Biochemist: A lone tryptophan marks our site on the OriC-binding nucleoid-associated protein from Erwiniaceae. The target reads: MTVHDYLLKFRKVSSLDSLERLFDHLNYSLTDEQDIINMYRAADHRRAELVSGGRLFDLGQVPKSVWHYVV

The starting antibody Fv reads: VH: EVQLVESGGGLVQPGGSLRLSCSASGFSFSYSNMHWVRQVPGKGLVWISFTMHNGSYIAYADSVRGRFIISRDNAKNTLYLEMNNLRGEDTAVYYCARDFRGRFDWGQGTLVTVSS VL: DIQLTQSPDSLAVSLGERATINCKSSQSLDDIYLGRSKLNWYQQRPGQPPRLLIHWASIRASGVPDRFSGSGFGTDFTLTITSLQAEDVAIYYCQQSTFSRSTFGQGTKLEIK

The two are predicted to dock like this:
Amino acid sequence: MTVHDYLLKFRKVSSLDSLERLFDHLNYSLTDEQDIINMYRAADHRRAELVSGGRLFDLGQVPKSVWHYVV
Amino acid sequence: EVQLVESGGGLVQPGGSLRLSCSASGFSFSYSNMHWVRQVPGKGLVWISFTMHNGSYIAYADSVRGRFIISRDNAKNTLYLEMNNLRGEDTAVYYCARDFRGRFDWGQGTLVTVSS
Amino acid sequence: DIQLTQSPDSLAVSLGERATINCKSSQSLDDIYLGRSKLNWYQQRPGQPPRLLIHWASIRASGVPDRFSGSGFGTDFTLTITSLQAEDVAIYYCQQSTFSRSTFGQGTKLEIK
């Protein structure tokens, strides 16, 4: 699956708590290196969206200042 | 608070074997990817091994592949490094590290000395 | 494999002055999906394990003083320490991480002049 495919999965949840639960589930179940890398990227992107009040950004377009709020 | 405590270091002869342990607490070990990193006294940090949280993916530096075996016991919150056919160049402080989104949390290290 | 080269290997700086440490990567560390560079900086004081200072090239870790800052993108990165204090005597390492692998620079030793 692509980064965008995983991002669409993560966009189905609306809180950091529900995001981390879905992330933990995927992280436990995935075995393909490229799928894991793509999932990790999508999760970080979604974390940035959620700390921005749920605002959606295209991949690569999260403002630099937002990343200061992502743990 | 993340805590990592390495143990099992010591003096061993060339060609010998040693097993390191890393006891973890303060985080969900069973959901965490883990690394071993070593540092020759007075020298820099050198990454040597990685295991995924479920053990499904494992990686080694070329310098240790075939001689070192990383493993984990998630029920015991413990990471292991089995070191075989040890050489003088394996003398180092060995650190256990938790991988948090590419960021490492480190233990205090355990010294392995390979000397005749 | 990605190689990281730090410069200088060592430097001596007077208390209260600025120290600058460079890290050069053999390949770009930019992640186009995140718009971030995956480069970390660590401090290692004598007899201690490394401590994270900076991640994603420019984000200070929790508890790291404002006098530490990181910058750069692509292959060229800089750690800057302003208002140098005695407690900043350490070896500094840059690090890159991909999913499973990591590489460290050779280290830069910082001393008080």

Structural biologist: Every structure and binding effect here is inferred by computation, not observed. Numbering is sequential along each chain; antibody residues carry VH or VL, and the rest are the target's.

Biochemist: What does VH R101H do?

Structural biologist: The arginine forms a salt bridge with Glu20, hydrogen-bonds to the Val71 backbone and lies against Arg47 despite their like charges. The mutant is expected to be a far weaker binder. Histidine meets only Phe23, probably lacking the reach and charge to do more.

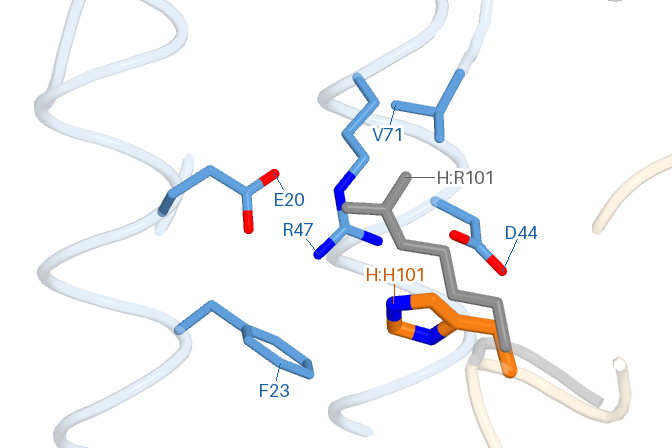
VH R101H near Glu20, Phe23, Arg47 and Val71, with the old side chain gray, the new orange and the target's residues blue. These views use one predicted model apiece and draw its polar contacts as dashes; only those that persist from model to model count as bonds in the text.

Biochemist: And VL Y33E?

Structural biologist: The tyrosine rests on Val3 and Arg41, with a backbone hydrogen bond to Gly60. This mutant scores far below the incumbent. Glutamate keeps that bond and pairs with Arg41 but loses Val3, suggesting that charge cannot replace the ring's packing.

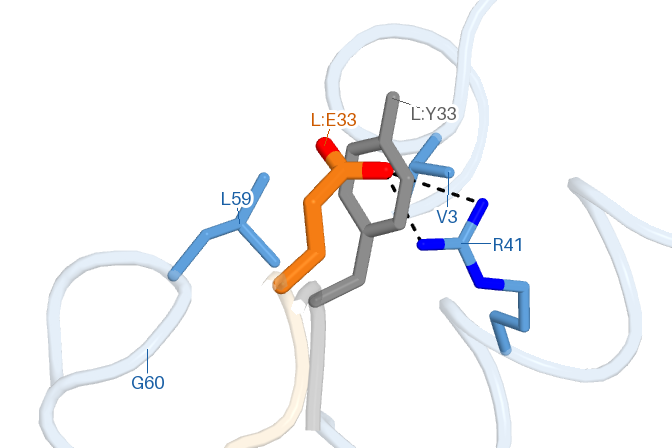
VL Y33E beside Val3, Arg41 and Gly60.

Biochemist: What about VH F100I + VL D31N?

Structural biologist: The phenylalanine touches Val71, and the aspartate forms a salt bridge with Arg41. Together the substitutions are predicted to destabilize the complex severely. No reliable pose emerges, so contacts cannot apportion blame.

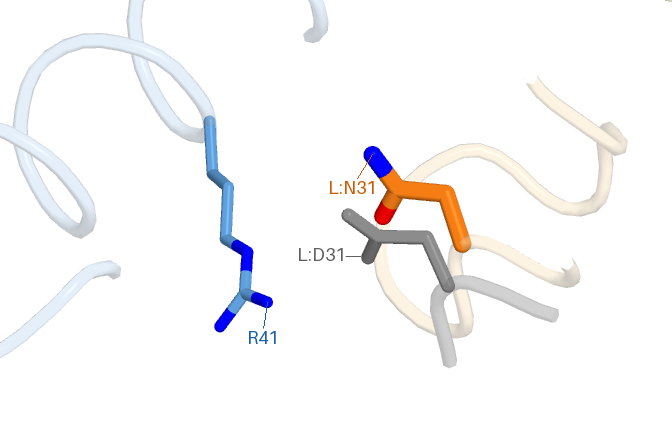
VL D31N beside Arg41.

Biochemist: How does VH Y57W + VL W56S fare?

Structural biologist: The tyrosine packs against Glu33 and hydrogen-bonds to it, while VL Trp56 contacts Trp67 and Val70. The pair underperforms in silico. VH Trp57 keeps only the packing, and serine finds no lasting partner; either loss could matter.

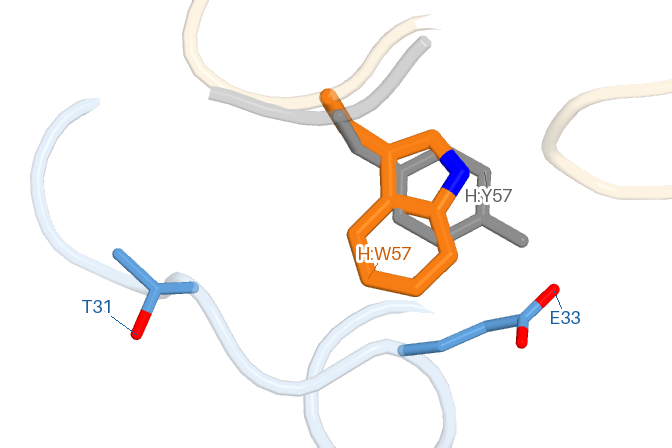
VH Y57W near Thr31 and Glu33.

Biochemist: And VL I32V?

Structural biologist: The isoleucine just grazes Gly60. The mutant scores about level with the incumbent, which stays. Valine grazes it too, so the missing methyl probably contributes little.

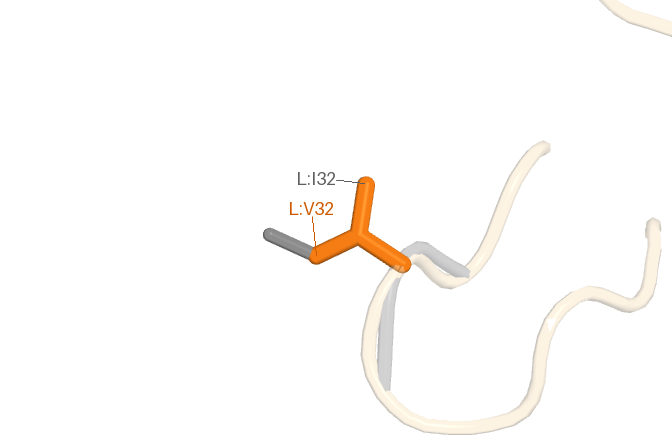
VL I32V, with no target residue near enough to draw.

Biochemist: What happens with VH Y31N + VL D31N?

Structural biologist: The tyrosine lies against Asp24, and the aspartate pairs with Arg41. This combination is predicted to weaken binding greatly. Its pose is uncertain; neutralizing Arg41's partner is a plausible cause, but is not isolated.

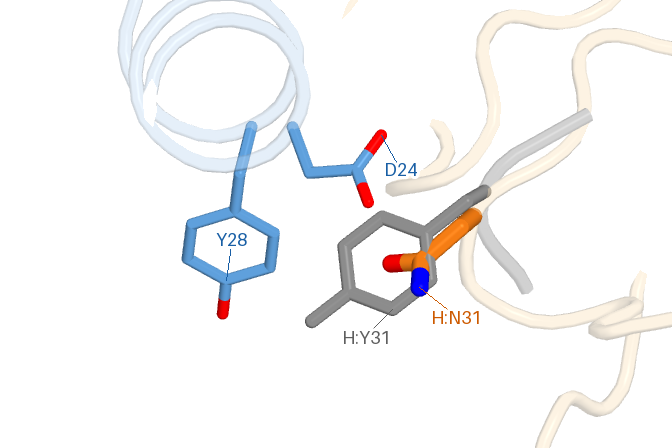
VH Y31N near Asp24 and Tyr28.

Biochemist: What of VL Y33R?

Structural biologist: This again replaces the ring on Val3 and Arg41, and it underperforms badly in silico. Arginine retains only the backbone bond to Gly60. With both charges faring poorly, aromatic packing seems the important feature.

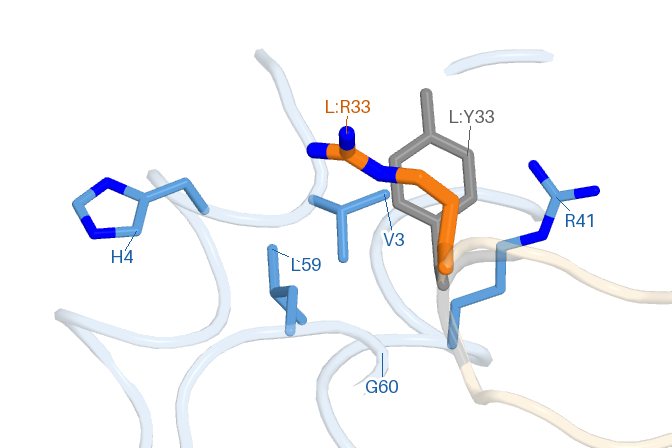
VL Y33R among Val3, Arg41 and Gly60.

Biochemist: And VH Y31K?

Structural biologist: That is the tyrosine against Asp24. The mutant is predicted to strengthen binding and becomes the incumbent. Lysine preserves the packing and adds a salt bridge, probably a better match for the carboxylate.

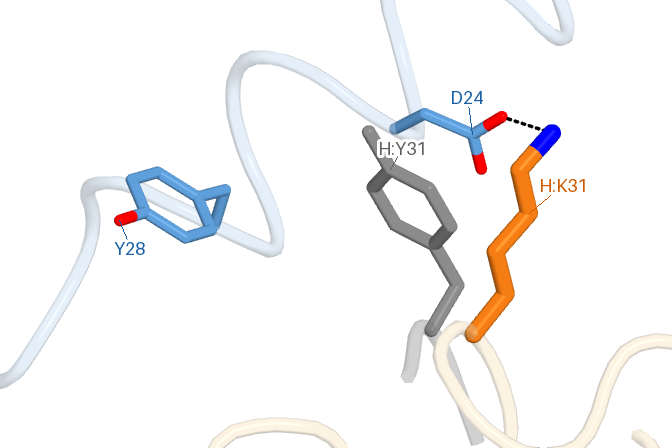
VH Y31K near Asp24 and Tyr28.

Biochemist: On that background, what does VH R101Y do?

Structural biologist: The arginine still engages Glu20, Arg47 and Val71. Its replacement scores far below the incumbent. Tyrosine packs against Phe23 and Arg47 and hydrogen-bonds to the latter, apparently too little to repay losing Glu20 and Val71.

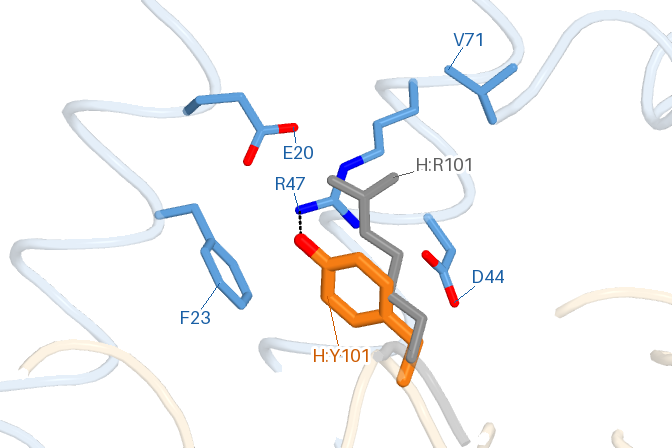
VH R101Y among Glu20, Phe23, Arg47 and Val71.

Biochemist: How about VH N54D + VL D31A?

Structural biologist: The asparagine hydrogen-bonds to the Tyr28 backbone, and VL Asp31 packs and pairs with Arg41. The mutant is expected to be a much weaker binder. VH Asp54 has no stable contact, alanine merely brushes Ile37 and Arg41, and the pose shifts, separating VH Lys31 from Asp24. Either original residue may help hold the orientation.

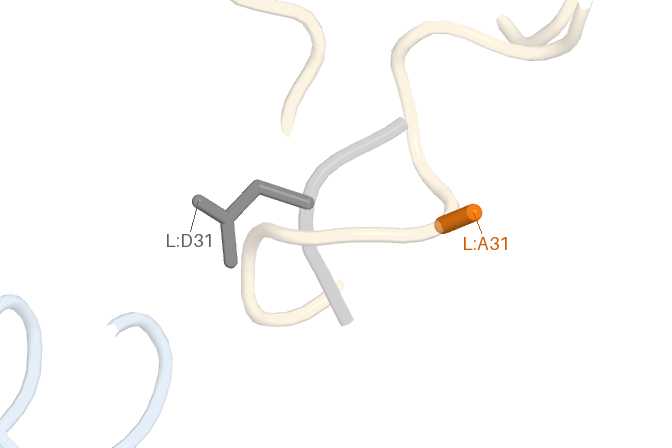
VL D31A, with the incumbent laid onto the mutant's pose and no target residue near enough to draw.

Biochemist: And VH Y57I + VL S58D?

Structural biologist: The tyrosine packs and hydrogen-bonds with Glu33; the serine has no steady partner. These substitutions are predicted to stabilize the complex, and both are carried forward. Isoleucine still touches Glu33, and aspartate gains a salt bridge with Lys64, though VL Leu34 leaves Arg41. The new charge pair may explain the gain, but neither substitution is assessed alone.

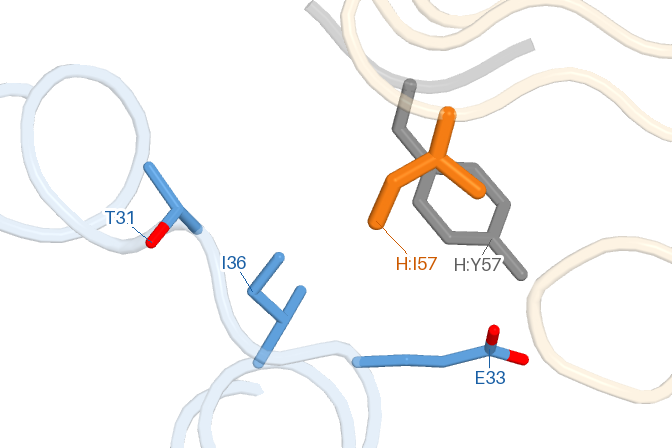
VH Y57I near Thr31, Glu33 and Ile36.

Biochemist: What comes of VH R101I + VL L34F?

Structural biologist: The arginine holds Glu20, Arg47 and Val71, while the leucine nestles against Asp44, His45 and Trp67. The mutant falls far below the incumbent in silico, with no dependable pose. Lost charge or crowding by the ring is possible, but both are guesses.

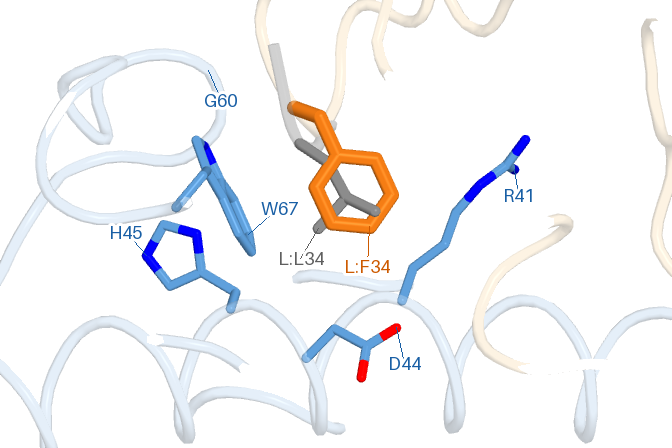
VL L34F among Arg41, Asp44, His45 and Trp67.

Biochemist: And VH R101Y on the present incumbent?

Structural biologist: Starting from those same arginine contacts, it is predicted to weaken binding. Tyrosine meets Phe23 and hydrogen-bonds to Arg47, but again misses Glu20, a likely cost. VH Phe100 and VH Arg103 also release Val71, and VH Asn33 loses its bond to Tyr40.

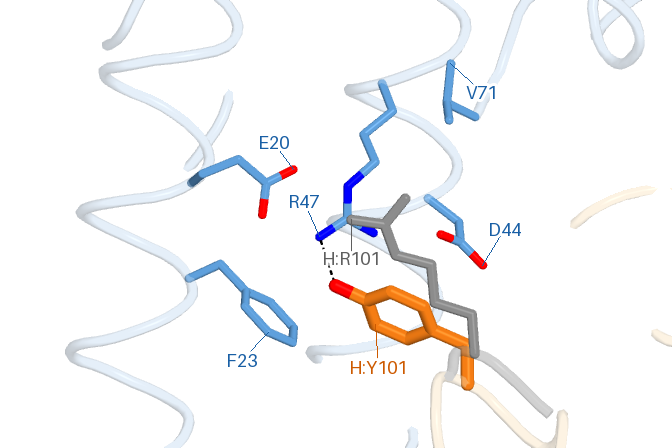
VH R101Y beside Glu20, Phe23, Arg47 and Val71.

Biochemist: What about VL R36V + VL F99L?

Structural biologist: The arginine leans on Trp67, and the phenylalanine covers Glu33, Ile36, Ile37 and Tyr40. This mutant outperforms the incumbent in silico and replaces it. Both new residues keep those contacts, VL Leu34 regains Arg41, and VL Trp56 trades Val70 for Asp44. Smaller hydrophobic side chains may let the loops settle better, though the credit cannot be divided.

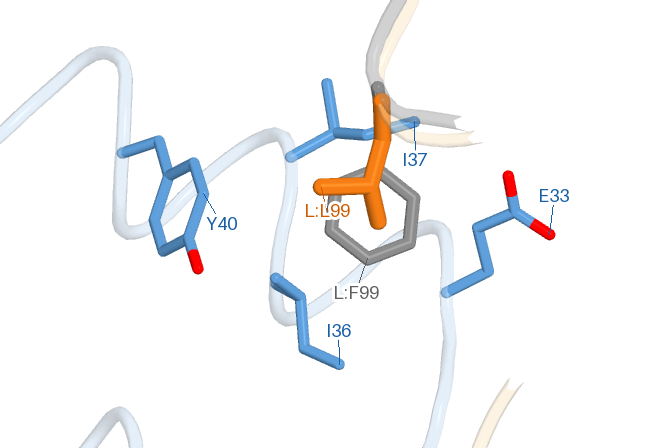
VL F99L against Glu33, Ile36, Ile37 and Tyr40.

Biochemist: And VL V36I + VL S100K?

Structural biologist: The valine touches Trp67, and the serine hydrogen-bonds to Glu33. Predicted binding is essentially unchanged, so the incumbent stays. Isoleucine keeps Trp67, while lysine packs and forms a salt bridge with Glu33. VL Leu99 loses Glu33, perhaps cancelling any gain.

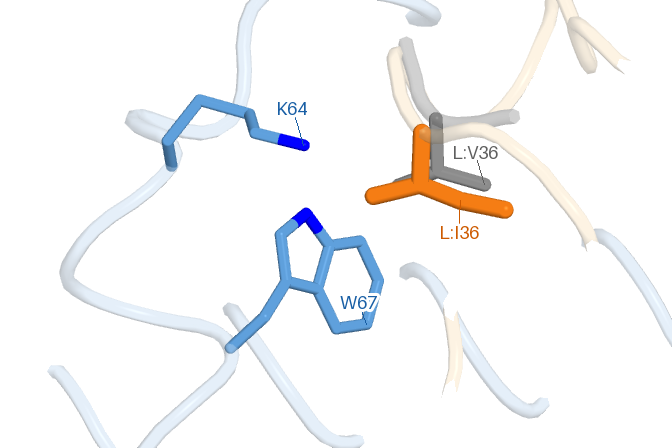
VL V36I near Lys64 and Trp67.

Biochemist: Which design is best overall?

Structural biologist: The one carrying VH Y31K + VH Y57I + VL R36V + VL S58D + VL F99L. It is expected to be a far stronger binder than the start, and its interface is confidently modelled: VH: EVQLVESGGGLVQPGGSLRLSCSASGFSFSKSNMHWVRQVPGKGLVWISFTMHNGSIIAYADSVRGRFIISRDNAKNTLYLEMNNLRGEDTAVYYCARDFRGRFDWGQGTLVTVSS VL: DIQLTQSPDSLAVSLGERATINCKSSQSLDDIYLGVSKLNWYQQRPGQPPRLLIHWADIRASGVPDRFSGSGFGTDFTLTITSLQAEDVAIYYCQQSTLSRSTFGQGTKLEIK

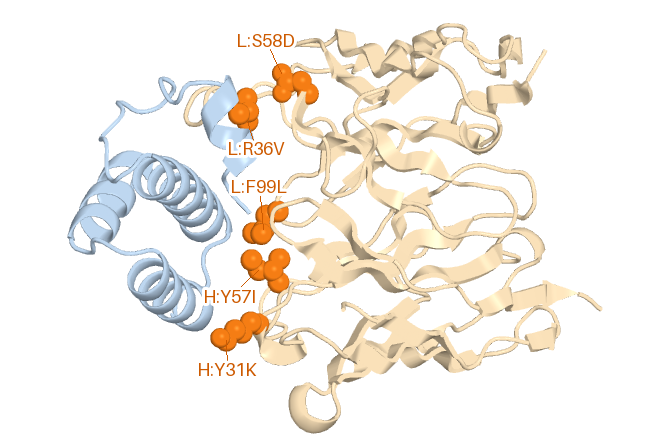
The final complex, target pale blue and binder pale orange, with side chains that differ from the start as orange spheres.

Biochemist: So what does this target want?

Structural biologist: The predictions favor complementary charges: VH Arg101 for Glu20, VH Lys31 for Asp24 and, on evidence from paired substitutions only, VL Asp31 for Arg41 and VL Asp58 for Lys64. They also favor the ring of VL Tyr33 over Val3 and Arg41.

Less firmly, they support hydrophobic packing, with VL Leu34, VL Val36 and VL Trp56 around Trp67, VL Leu99 on Ile36, Ile37 and Tyr40, and VH Ile57 against Glu33. They argue against replacing VH Arg101, putting a charge in place of VL Tyr33 or neutralizing VL Asp31. A new salt bridge looks most useful when the existing packing survives.